The target is large ribosomal subunit protein uL24 from the Parcubacteria group.

Target sequence: MNFKSGEQVIIIKGQSRGKKGKILQVFPKKNLVVVEGVNERTRHIRNRRGRDKGQKVSFFAPLNVANVMLFCSKCNKPRRNKIFVSTDGKKQKVCVKCNSVFGI

Starting nanobody, numbered sequentially along the chain: QVQLQESGGGLVQPGGSLRLSCAASGSTVILNVMGWYRQAPGKQRELVAAILSGGGTSYADSVKGRFTISRDNAKNTVYLQMNSLKPEDTAVYYCTAVDFETDRGYWGQGTQVTVSS

The two are predicted to dock like this:
């Protein structure tokens, strides 16, 4: 899984194509991510004795990772990453084109 | 069957704080999304904050920096710490939850928060 919570992504396939957002959660075994502001779903309220008939809750539903790419704010484009190892040994994801660090 | 029970509402002065709690009962699994909506008189319900089981959070712009959502997955309980309360925060606050596996959403009975001098 190339994605981590907090990374900025853009949707490249499907109904949400072109939307950008922050990853809120990653499901590595299922290859899914939840992205803030993207893939909003509405579900019916299921109360045994609830009074709010017809009430719904909205949430950002999981997306397959094949539908997302990291978004490079400097290039203003979806970009692949490469790994840069800084002089202190820390690994960072950087844009393959401009070498800027993908922001968290 | 999953039921949500809110607590912690009340009357507070402007600038004050309250902490809401919401426990989910009747679930054998950790709920994927838990959160809070609110409804002021004459207004539609609006999302206040949500938290995923993995800890990722989302907030309405009107509460960022003042409200903090947290959860205890072992207890299936969500909390909302509300600081620097303003009269416009007056509303009924509803706990919500979503289970991705069953594709079901849940909604609590609500707890009144009143911010007034």

All structures and outcomes here are computed, and none has been checked by experiment.

The first design, S53T/G54A, ranks worse than the starting nanobody. Both CDR2 residues originally hydrogen-bond to target Q25, G54 through its backbone. The mutant cannot be placed reliably, so what the added methyl groups disturb is unclear. The starting sequence remains the working design.

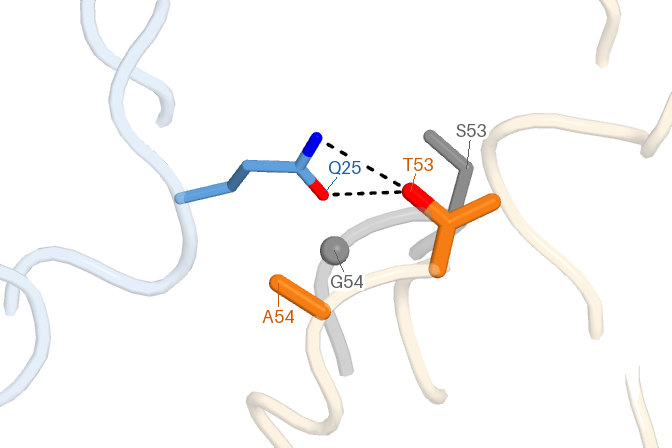
S53T/G54A beside target Q25, with old side chains in gray, new ones in orange and target residues in blue. These views use one predicted model apiece and draw its polar contacts as dashes; a bond that most other predictions lack is treated as absent in the text.

With G105D/Y106R, predicted binding is sharply reduced. In CDR3, G105 grazes target R43 and I45, and Y106 grazes I45. Charges may fit poorly beside that isoleucine, but no dependable pose emerges to test the idea.

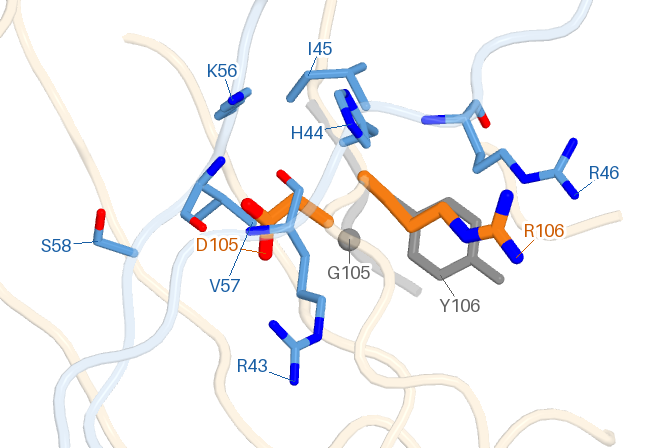
G105D/Y106R laid onto the earlier pose, near target R43, I45 and V57.

F100V/E101R ranks far worse. Binder F100 lies against target F27, F59 and P62, while E101 forms a salt bridge with target K30. Valine offers less hydrophobic surface and arginine reverses the charge. Either could be responsible, and the mutant's placement is uncertain.

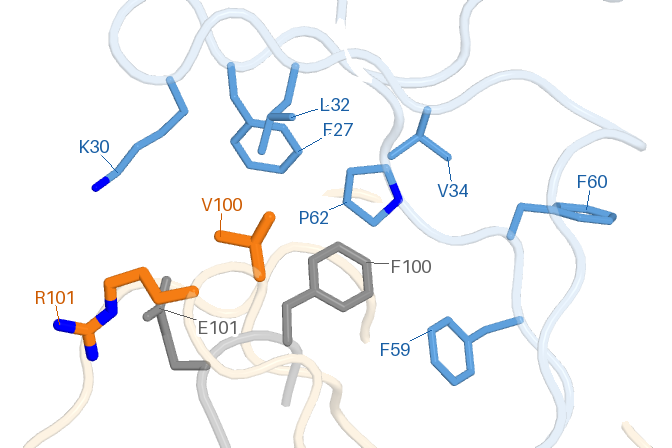
F100V/E101R with target F27, K30, F59 and P62.

G56E/S58D is expected to hurt badly. Binder G56 just reaches target L24, and binder S58 hydrogen-bonds to target E36. No reliable complex is predicted, though repulsion between the new carboxylates and E36 is a plausible cause.

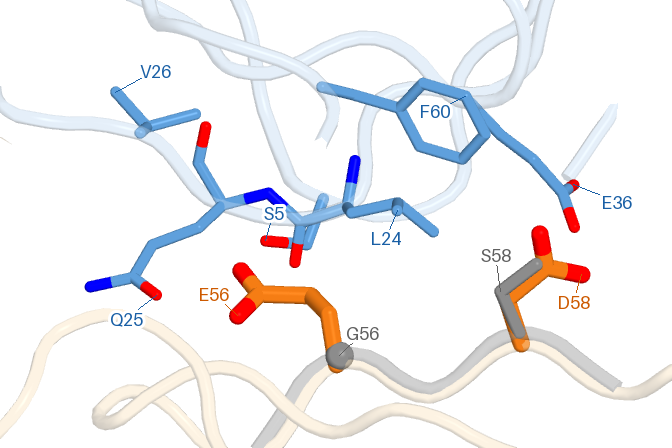
G56E/S58D laid onto the earlier pose, near target L24 and E36.

G54F/Y59F also ranks far worse. It adds a ring where the binder's backbone bonds to target Q25, and removes a hydroxyl from a tyrosine that only brushes target E36. Without a trustworthy pose, the two effects cannot be separated.

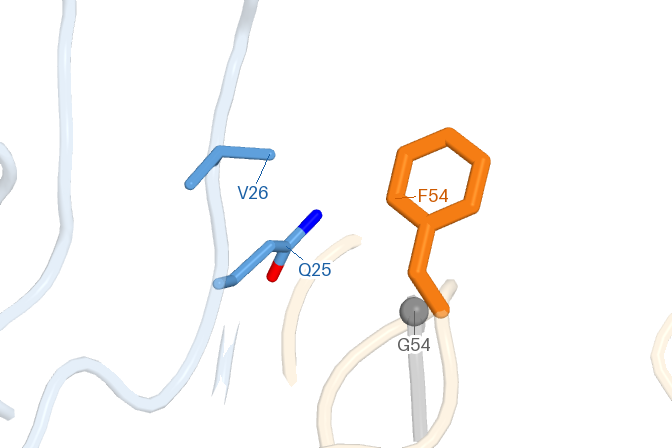
G54F next to target Q25 and V26.

T57S/R104I leaves predicted binding essentially unchanged. Binder residue 57 stays marginal to target K22, L24 and E36. Isoleucine replaces a like-charge approach to target R46 with packing, and binder Q3 meets target R48. These sensible-looking changes bring no net gain, and the pair is not kept.

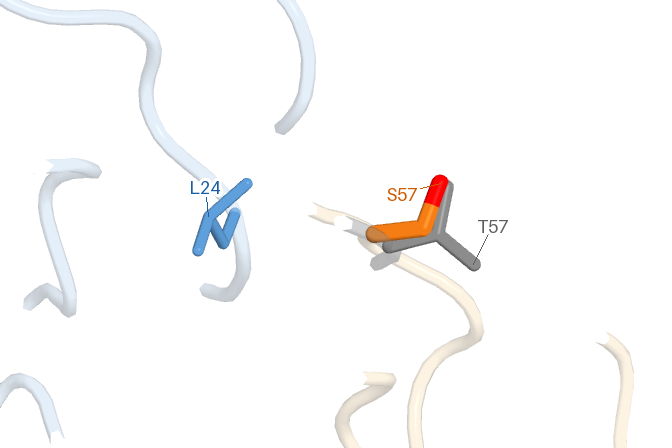
T57S near target L24.

With S58Y, the modelled interface improves. The serine's hydrogen bond to target E36 goes, but the tyrosine rests against both E36 and F60, and this broader contact probably explains the gain. Target F59 also changes partners, leaving binder V98 and F100 for V33, L47 and A50. This becomes the working design.

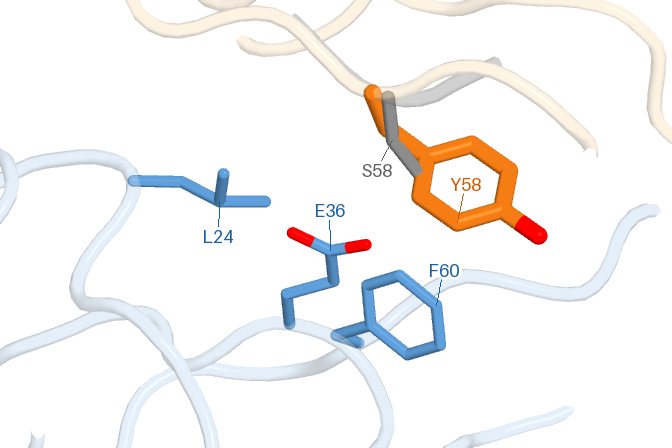
S58Y with target L24, E36 and F60.

G54K ranks about the same and is set aside. The lysine preserves the backbone hydrogen bond to target Q25 and adds packing against it, so this CDR2 position can evidently hold a long side chain.

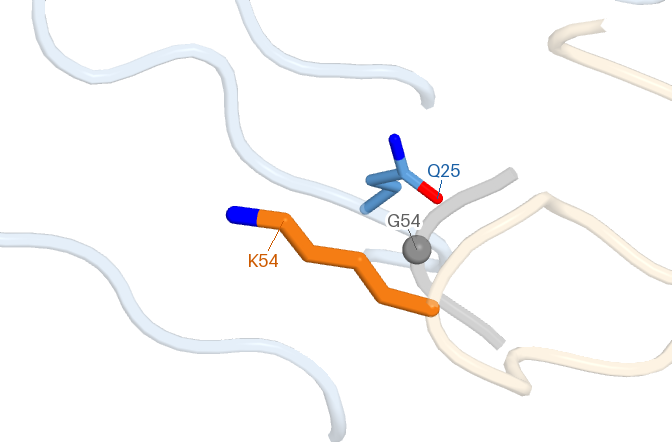
G54K beside target Q25.

V33Q/G54K ranks better, and both mutations are carried forward. In CDR1, valine's packing on target F59 gives way to a glutamine hydrogen bond with the backbone of target S58, a strand residue. K54 behaves as before. Binder Y37 and V98 gain contact with target V57, while L47, A50 and L52 leave target F59. Since G54K alone makes little difference, V33Q probably supplies the benefit.

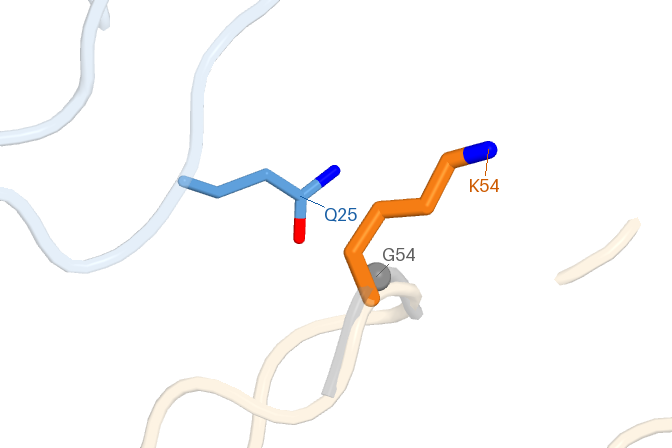
G54K, from the V33Q/G54K design, beside target Q25.

With G105D alone, the modelled interface deteriorates severely. The glycine lightly touches target I45 and V57, whereas the aspartate meets F59 and forms a salt bridge with R43. Binder D103 gains a bridge to target R41, but Q33 loses its backbone hydrogen bond and V98 leaves target V57. The new charge pairs seem to come at the expense of the fit along the target strand.

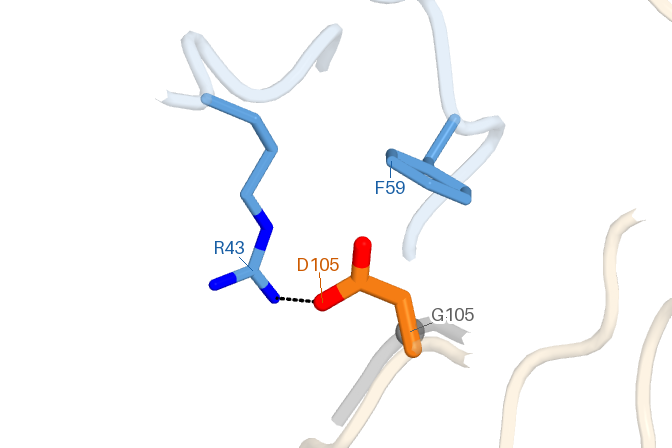
G105D with target R43 and F59, the old binder laid onto the new pose.

S53T makes no appreciable difference to predicted binding and is not retained. Threonine keeps serine's hydroxyl and the same backbone and side-chain hydrogen bonds to target Q25. This casts some suspicion on G54A in the first design, although the background has since changed.

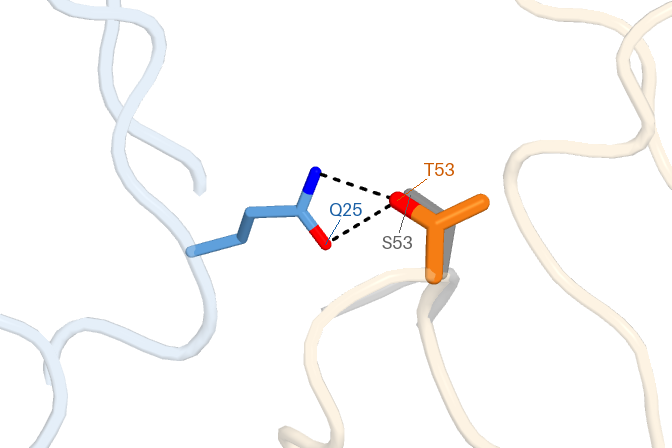
S53T beside target Q25.

L52M/Y58S ranks worse. Methionine covers the same target residues as leucine: L24, Q25 and V34. Serine regains the hydrogen bond to target E36 but gives up L24 and F60, and binder Q33 loses its bond to the target backbone. Given the earlier gain from S58Y, losing the ring is the likelier cause.

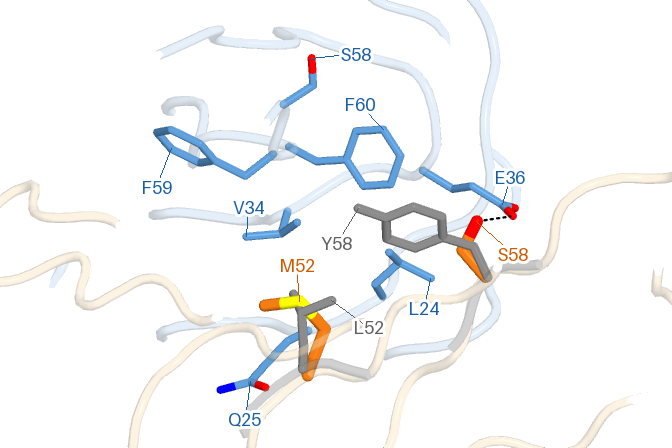
L52M/Y58S with target L24, Q25, V34, E36 and F60.

Predicted binding is greatly reduced by Y58F/G105W, and no convincing pose remains. Binder residue 58 loses only its hydroxyl, near target L24, E36 and F60, while residue 105 gains a large ring beside target I45 and V57. Crowding at 105 is plausible, but neither mutation is tested alone.

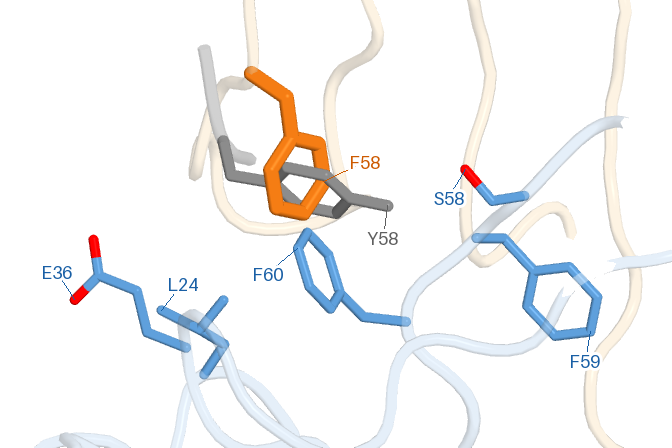
Y58F with target L24, E36 and F60.

L52G/G56E ranks far worse, again without a reliable pose. It removes the leucine that covers target L24, Q25 and V34, and puts a charge beside L24. Lost hydrophobic packing could explain this, though G56E also appears in an earlier design that ranks far worse.

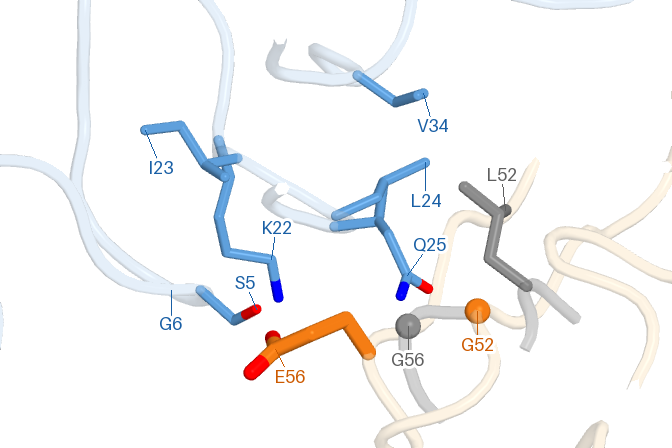
L52G/G56E with target L24, Q25 and V34.

N32D/D103E is expected to help and becomes the working design. Binder residue 32 barely reaches target F27 in either form. At 103, aspartate pairs with target R43, while the longer glutamate bridges both R41 and R43 and touches F59. Binder E101 loses its salt bridge with target K30. The contacts point to glutamate's extra reach, although the mutations are not separated.

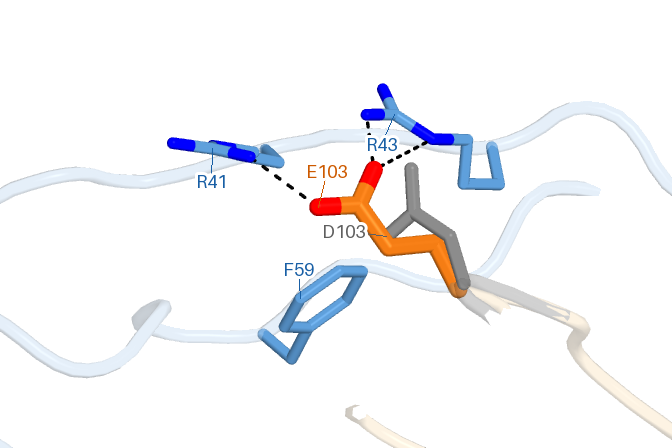
D103E with target R41, R43 and F59.

The modelled interface deteriorates with S53L/Y58H. Leucine keeps the backbone hydrogen bond to target Q25 but cannot make the side-chain one. Histidine hydrogen-bonds to target E36 and still meets F60, but loses tyrosine's contact with L24. Either loss may matter.

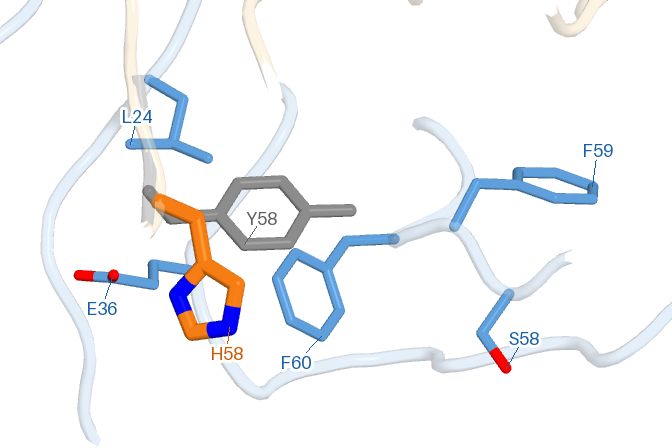
Y58H with target L24, E36 and F60.

Predicted binding is improved by T57A/G105P, and both mutations join the working design. Alanine loses a faint contact with target K22 and remains marginal to L24. Proline settles against target R43, I45 and V57, where glycine makes little contact, and binder T96 now meets V57. A compact, uncharged ring may fill this space and steady CDR3, but a contribution from T57A cannot be excluded.

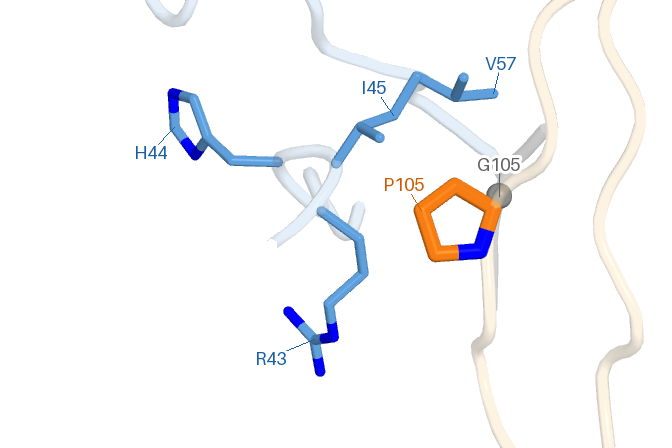
G105P with target R43, I45 and V57.

F100Y ranks about the same and is not kept. Tyrosine preserves the packing on target F27, F59 and P62 and also reaches V34, with no evident benefit.

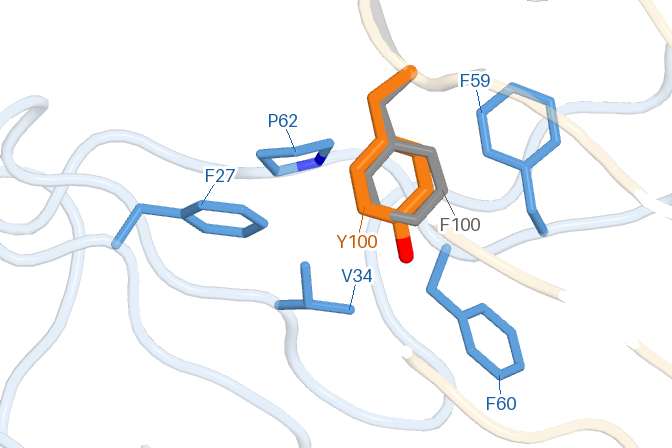
F100Y with target F27, V34, F59 and P62.

The best design overall carries N32D/V33Q/G54K/T57A/S58Y/D103E/G105P. It ranks far better than the start, and its interface is modelled with confidence.

Final sequence: QVQLQESGGGLVQPGGSLRLSCAASGSTVILDQMGWYRQAPGKQRELVAAILSKGGAYYADSVKGRFTISRDNAKNTVYLQMNSLKPEDTAVYYCTAVDFETERPYWGQGTQVTVSS

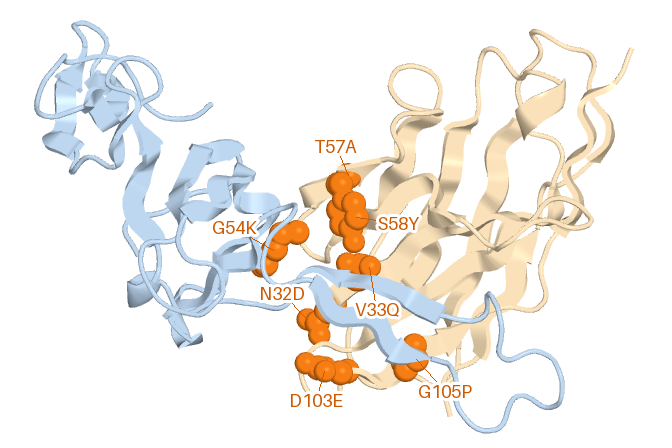
The final complex, with the target in pale blue, the binder in pale orange and the mutated side chains as orange spheres.

The predictions favor a binder that covers the target's hydrophobic strand surfaces and anchors itself with well-placed polar contacts. In CDR2, that means leucine at 52 over target L24 and V34, serine or threonine at 53 for target Q25, and tyrosine at 58 across target L24, E36 and F60. Binder Q33 and framework Y37 hydrogen-bond to the backbone of target S58, while Y37, T96 and V98 cover target V57.

In CDR3, the models favor phenylalanine or tyrosine at 100 against target F27, F59 and P62. Glutamate at 103, reaching target R41 and R43, and proline at 105, against I45 and V57, each belong to an improved pair. Framework W107 adds packing on target I45, Q55 and K56.

The clearest thing to avoid is aspartate at binder position 105, despite its salt bridge. Evidence from paired mutations also argues against tryptophan there, acids at 56 or 58, and much smaller side chains at 52, 58 or 100. An added contact is not expected to help automatically, least of all when it displaces the existing fit along the strand.